# Reshaping a nanobody against a PilZ domain-containing protein

Our target was a PilZ domain-containing protein from unclassified Bdellovibrionales.

Target sequence: MTTKSPSLEVISKPSDHSQHERRRLPRLNLAGEQFRLDQSGKIYSVSDLSAEGMALHLLESEDLKKFPIATKLTGTLNLHGAKHSVRAKVRHIAPNMVGCQFEELSTDASVAINRYLDPAVLGQELRPIPAPEMSSLWYRGPSGTSLFLWRMSDGQFYRMALFVLGTYIQWSEQEGISTGRARSAEELGEVRGIVRFETMLLEQDVTPDRGKLEIAKTLVTSSQLPQDLKRWCVRQLS

Starting nanobody sequence: EVQLVESGGGVVQPGGSLRLSCVASRITSILLMMAWYRQTPGNQRDWLATINDVGRTEYADSVKGRFTVSRDNAKNTVYLQMNSLRPEDTALYYCRDGVEGYWGQGTLVTVSS

The predicted pose of the binder on its target:
């Protein structure tokens, strides 16, 4: 079994219950990590980005034949609009992805990747953004990190959700802590035609993932959020 | 741990006014949310008003127009101005840290002729 059935939050599709919940959430752009191969111009979704490499998602099985082990790739790594030329070498092959190791990253690319992956940097970059209701606090960073908090009229918070690096970490009074991966329907190969939905599929971890929780706590602690809100967030995630 | 101390309660006639204060200590920065509640014997604490760190406010319908919450961040103090008091406003009044949920000890307001 890969994961528990994802907690689907259909932002672009109305239903009786989801119509109310859709108004409480901003649109998310979770497919901001992409690699454009120079030779073909083809764009691949990136996962498992690290200082040493990346994984390219392959939607078509025929693409595997283009990426035998040791193949050298040159292209543009796009991190939410920040573009960097990179070279990489195929090291691993799996049915719908290839794992690549970076080769001789430029200083600029190396710095950009390390900042992109650093939870402390991601936290420092959070800024408040307008929310439709006073019952919500919304924060976003230039790298696509998003933090949402919901409160009652008396000021007590009852839910928080953090989306970072293709993962989610959330807490609610009703359900407690959950973690997992957040993927677009297009990334999972479910979207057809020219219509693009910013839908999100939540693939929940069987148990809350400690590594994701540490990322969330580091991110919140390093942020410019009010100190009492930081303590509250960290307490809920502990 | 945040410590909250209310003051300013007392006995007042119907139609009168009182101003309550809530001083926060053991804080490293101003508190994001502060709220006022009140409690009558045998009942749950009722929310009255909330104020955030930049002065935006929300009120329960029962006190809109009569009560005003304000804050002085330099003094780490939140105030509740209560006007046009009624006998049913008689209660123990609490402030609460709206984010972390710490309570003060309360201050008693009695409205009677």
């Amino acid at each position: 079994m890969t994961t528990k059935s994802p907690s689907l939050e259909v932002i672009s599709k109305p239903s009786d219950h989801s119509q109310h919940e859709r108004r409480r959430l901003p649109r998310l752009n979770l497919a901001g990590e992409q690699f454009r191969l120079d030779q073909s111009g083809k764009i691949y979704s990136v996962s498992d980005l690290s200082a040493e490499g990346m994984a390219l998602h392959l939607l078509e099985s025929e693409d595997l034949k283009k990426f035998p082990i040791a193949t050298k790739l040159t292209g543009t790594l796009n991190l939410h609009g920040a573009k960097h030329s990179v070279r990489a070498k195929v090291r691993h092959i799996a049915p719908n992805m290839v794992g690549c190791q970076f080769e001789e990253l430029s200083t600029d690319a190396s710095v950009a990747i390390n900042r992109y992956l650093d939870p402390a940097v991601l936290g420092q970059e959070l800024r408040p953004i307008p929310a439709p209701e006073m019952s919500s606090l919304w924060y976003r960073g230039p790298s696509g990190t998003s933090l949402f908090l919901w409160r009652m009229s008396d000021g007590q918070f009852y839910r928080m959700a953090l989306f970072v690096l293709g993962t989610y970490i959330q807490w609610s009074e009703q359900e407690g802590i959950s973690t997992g991966r957040a993927r677009s329907a297009e990334e999972l190969g479910e979207v057809r035609g020219i219509v693009r939905f910013e839908t999100m599929l939540l693939e929940q971890d069987v148990t809350p993932d400690r590594g994701k929780l540490e990322i969330a706590k580091t991110l919140v602690t390093s942020s410019q959020l009010p100190q009492d809100l930081k303590r509250w967030c960290v307490r809920q995630l502990s | 741990e945040v410590q909250l101390v209310e003051s300013g309660g007392g006995v007042v006639q119907p139609g009168g006014s009182l101003r309550l204060s809530c001083v926060a200590s053991r804080i490293t920065s101003i508190l994001l949310m502060m709220a006022w509640y009140r409690q009558t014997p045998g009942n749950q604490r009722d929310w009255l008003a909330t104020i955030n760190d930049v002065g935006r406010t929300e009120y329960a319908d029962s006190v809109k127009g009569r009560f005003t919450v304000s804050r002085d961040n330099a003094k780490n103090t939140v105030y509740l101005q209560m006007n046009s008091l009624r006998p049913e406003d008689t209660a123990l009044y609490y402030c609460r840290d709206g984010v972390e949920g710490y309570w003060g000890q309360g201050t008693l307001v009695t409205v009677s002729s």

Every structure and binding outcome here was computed rather than measured.

## Trial 1: M33T

We began in the binder's CDR1, where M33T left us with a much weaker predicted binder. The methionine had rested against target R151 and G155, and the variant could not be placed reliably. Threonine, short and branched, probably lacked the reach. The starting design remained our reference, the best design so far.

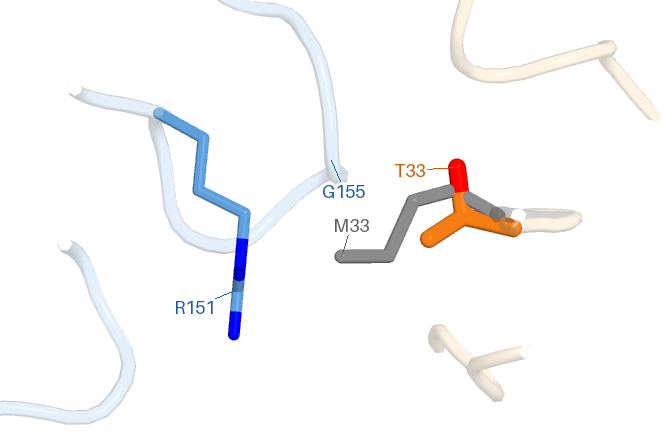
M33T laid onto the earlier pose, with the old side chain gray, the new one orange, and target R151 and G155 blue. Only one of the repeated predictions is pictured each time, with dashes for its possible hydrogen bonds; the description keeps to bonds found in a majority of the models.

## Trial 2: S29F

The S29F variant's affinity was estimated to be far below the reference's. This CDR1 serine had touched target Q227, whereas phenylalanine gave no trustworthy complex. A bulky ring may have been too much for that polar spot.

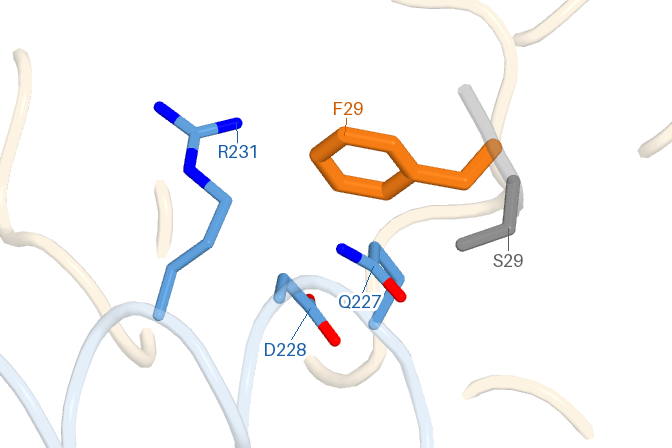
S29F beside target Q227, D228 and R231.

## Trial 3: R96Y

For R96Y, over in CDR3, the model expected binding to fall steeply. Arginine had lain against target Q156 and hydrogen-bonded to it. With tyrosine, the binding mode became uncertain, perhaps because a rigid ring could not follow arginine's flexible path.

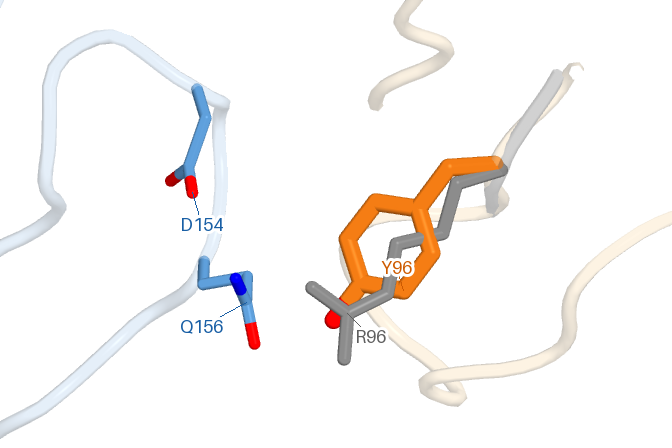
R96Y laid onto the earlier pose, near target D154 and Q156.

## Trial 4: R96F

Per the model, R96F probably lowered affinity a great deal. Phenylalanine's side chain could not replace the hydrogen bond to target Q156, and no dependable arrangement emerged. So tyrosine's hydroxyl was unlikely to have been the main problem.

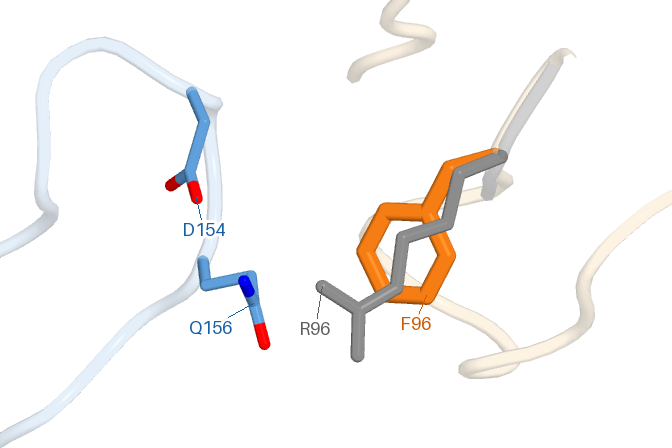
R96F laid onto the earlier pose, near target D154 and Q156.

## Trial 5: L32F

Back in CDR1, L32F made for a better predicted binder. Leucine had nestled against target F157, P226 and L229. Phenylalanine exchanged L229 for target L137 and kept the backbone hydrogen bond to target D228. The larger ring plausibly filled this hydrophobic patch more fully.

Elsewhere, binder D97 and G98 gained backbone hydrogen bonds to target Q156, while binder R96 lost its bond to that residue. Binder M33 and E100 also lost touch with target G155 and D228, respectively. We carried L32F forward as the reference.

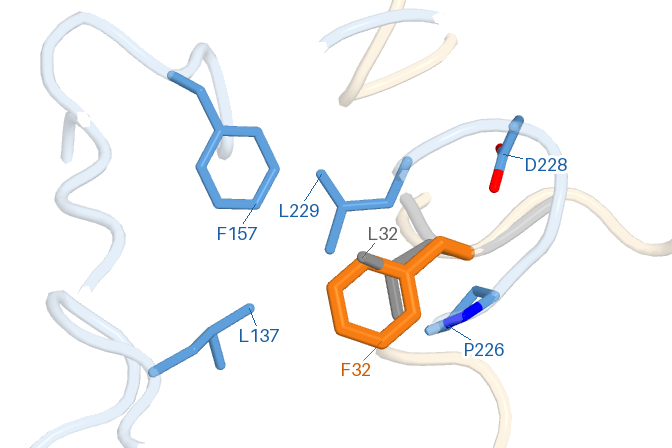
L32F among target L137, F157, P226, D228 and L229.

## Trial 6: G98A

G98A left the binder stronger in the prediction. This CDR3 glycine had hydrogen-bonded through its backbone to target Q156, whereas alanine sat against target G155. Binder D97 also lost its bond to Q156. In return, binder M33 regained target G155, binder T50 gained contact with target D154, and binder E100 gained salt bridging to target R231.

Notice the trade: a snugger fit around one added methyl group apparently outweighed the lost hydrogen bonds. L32F/G98A became the reference.

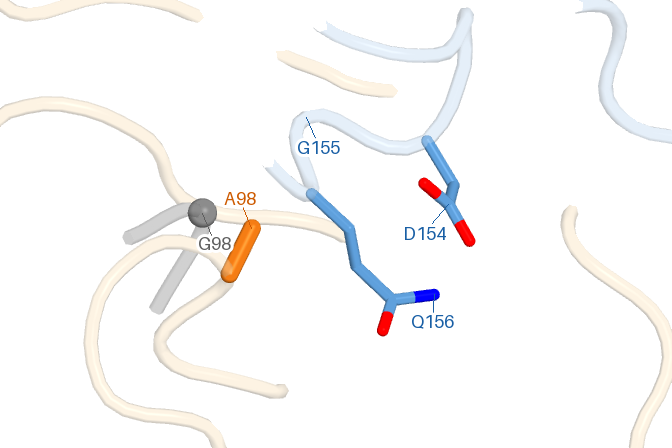
G98A beside target D154, G155 and Q156.

## Trial 7: E58L

The E58L variant's affinity was estimated to be much lower than the reference's. This CDR2 glutamate had formed a salt bridge with target R151. Leucine gave no reliable complex, presumably because it left that positive charge without its partner.

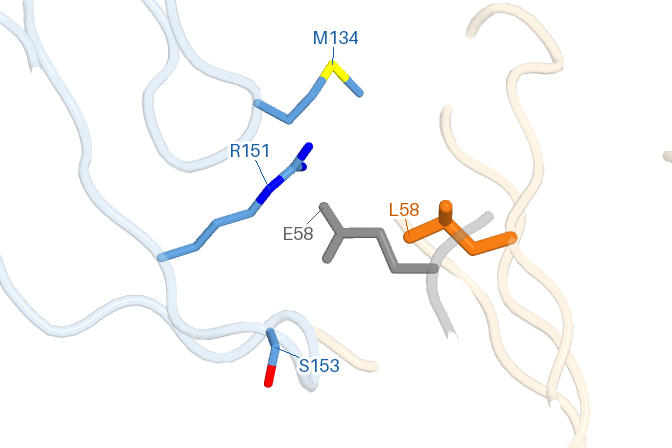
E58L near target M134, R151 and S153.

## Trial 8: L31Y

For L31Y, the model expected binding to drop sharply. The CDR1 leucine had only grazed target D228, yet with tyrosine the binder's placement became unclear. So slight a contact did not explain so large a loss.

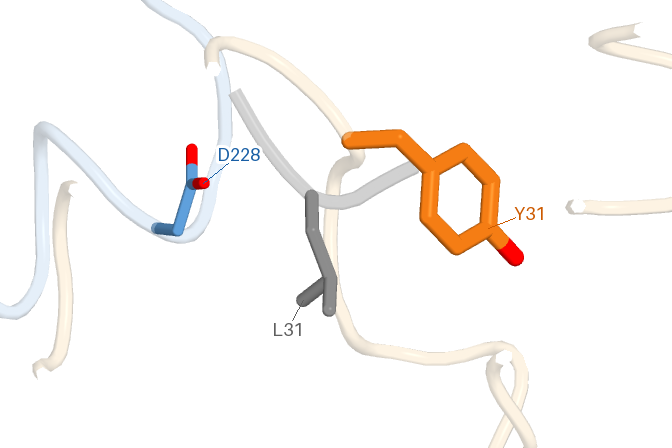
L31Y beside target D228.

## Trial 9: T50S

According to the model, T50S probably cut affinity severely. In CDR2, threonine had hydrogen-bonded to the backbone of target S153 and leaned on target D154. Serine kept the hydroxyl but held no consistent contact, and the binder shifted. Binder I27 and T28 engaged target Q227 in place of binder S29, while binder M33 lost target R151 and G155. Threonine's methyl group may have both filled space and kept the hydroxyl aimed.

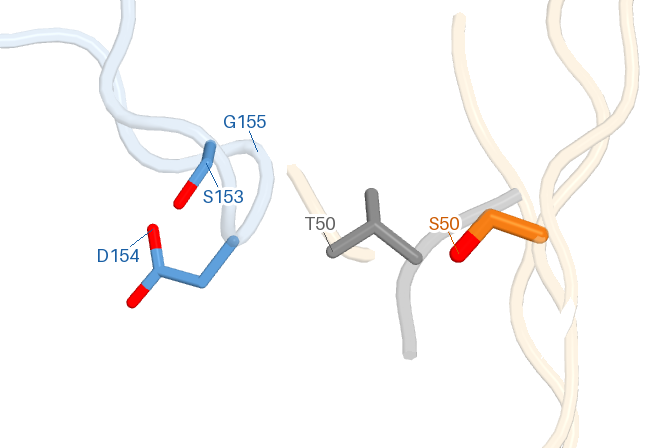
T50S beside target S153, D154 and G155.

## Trial 10: S29N

S29N made for an essentially unchanged binder in the prediction. Asparagine preserved serine's contact with target Q227 and added a hydrogen bond to target R231. Why no gain? Possibly the new bond merely replaced bonds to water. The reference kept its serine.

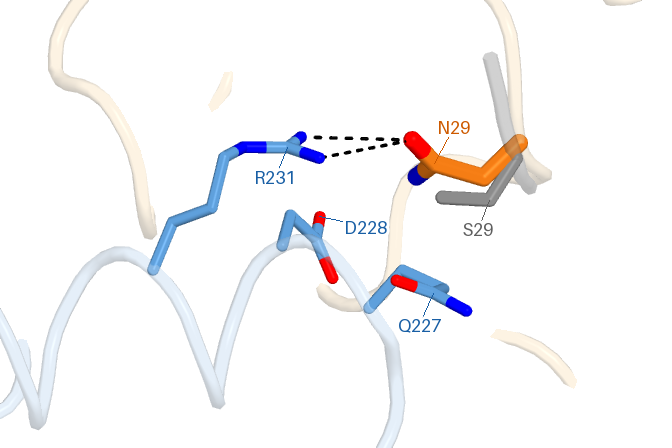
S29N beside target Q227, D228 and R231.

## Trial 11: F32I

F32I left a far weaker predicted binder. In the current reference, the ring touched target L229 as well as L137, F157 and P226, while isoleucine yielded no convincing complex. Since leucine had served here earlier, shape seemed to matter alongside size, with branching next to the backbone perhaps fitting poorly.

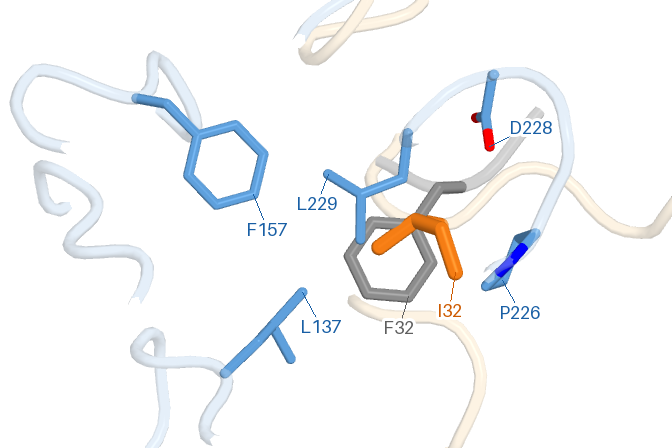
F32I among target L137, F157, P226, D228 and L229.

## Trial 12: T28I

The T28I variant's estimated affinity fell far short of the reference's. This CDR1 threonine had just brushed target R231, and isoleucine made no lasting contact. The contacts offered little explanation for a drop that big.

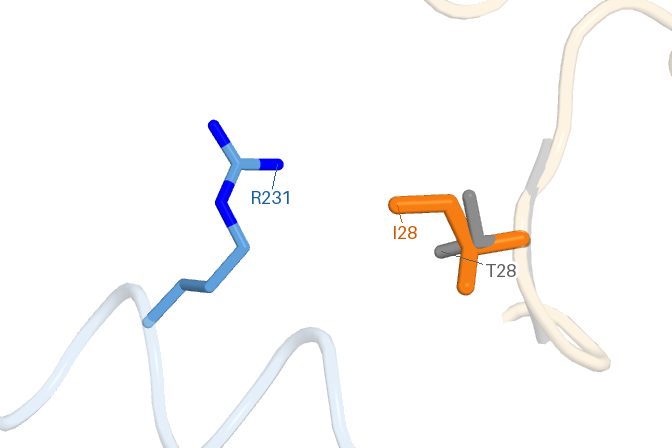
T28I near target R231.

## Trial 13: M33E

For M33E, the model expected a large fall in binding. You might have pictured glutamate pairing with target R151, but no credible arrangement appeared. Taken with M33T, this suggested that lying against target R151 and G155 called for both length and nonpolar character.

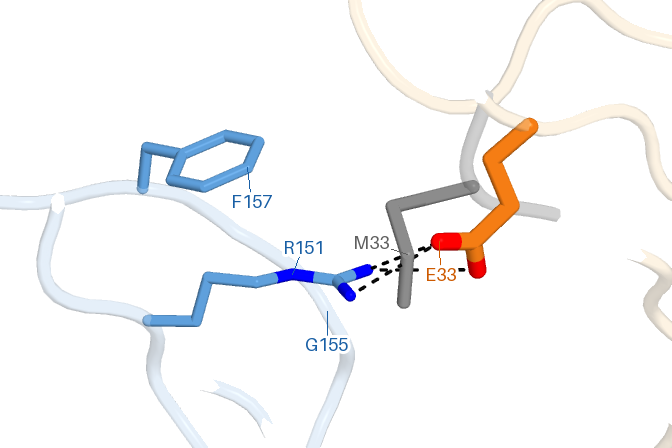
M33E near target R151, G155 and F157.

## Trial 14: E100H

Per the model, E100H probably reduced affinity greatly. This CDR3 glutamate had formed salt bridges with R231 and R235 on a target helix. The variant could not be positioned with confidence, likely because histidine lacked the negative charge those arginines favored.

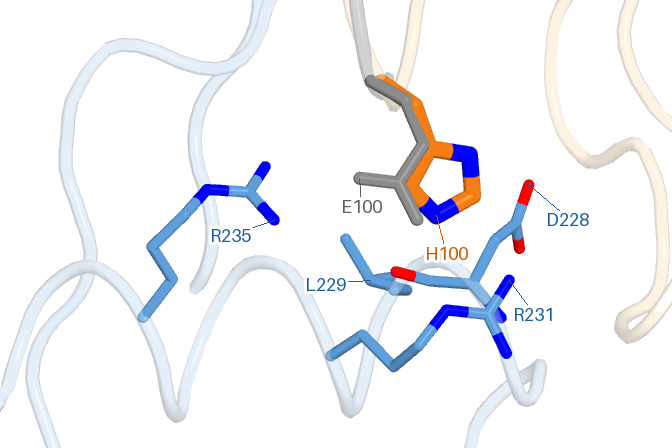
E100H laid onto the earlier pose, near target D228, L229, R231 and R235.

## Trial 15: R96G

R96G made for a much worse predicted binder. In the reference, arginine lay against target Q156 and was again hydrogen-bonded to it, whereas glycine left the binding mode unresolved. With both rings and glycine faring badly, arginine's long, polar reach was the likely missing ingredient.

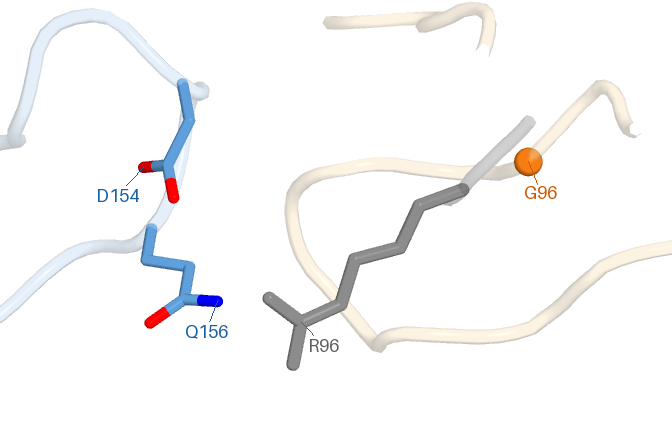
R96G near target D154 and Q156.

## What this target wanted

So where did we end up? The best design was L32F/G98A, predicted to bind far better than the start, although its modelled interface carried only moderate confidence.

Final sequence: EVQLVESGGGVVQPGGSLRLSCVASRITSILFMMAWYRQTPGNQRDWLATINDVGRTEYADSVKGRFTVSRDNAKNTVYLQMNSLRPEDTALYYCRDAVEGYWGQGTLVTVSS

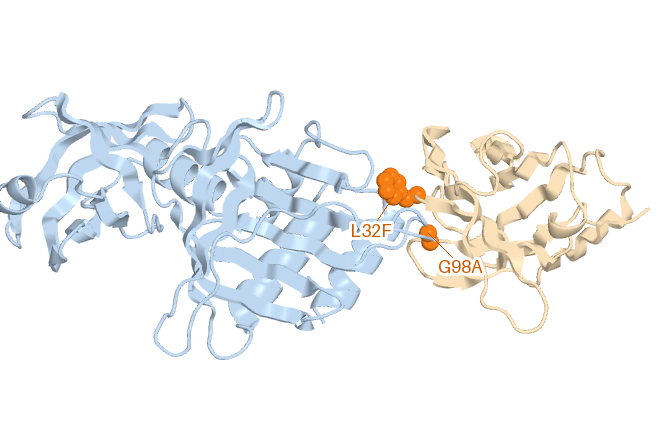
The final complex, with the target pale blue, the binder pale orange and the L32F/G98A side chains as orange spheres.

The predictions favored well-fitted nonpolar side chains on the binder: an aromatic F32 against target L137, F157, P226 and L229, a small A98 against target G155, and a long M33 beside target R151. They also favored specific polar partners, with acidic E58 facing target R151, acidic E100 facing target R231 and R235, and T50 and R96 hydrogen-bonding to the target loop at S153 and Q156. Binder Y37, W47, R56 and V99 made contacts too, but went untested.

As for what to avoid, the predictions argued against removing those acids, replacing binder R96 with a ring or glycine, trimming T50, putting isoleucine at 28 or 32, and shortening or acidifying 33. They also disfavored aromatic rings at binder positions 29 and 31, with 29 better suited by a small polar residue such as serine or asparagine.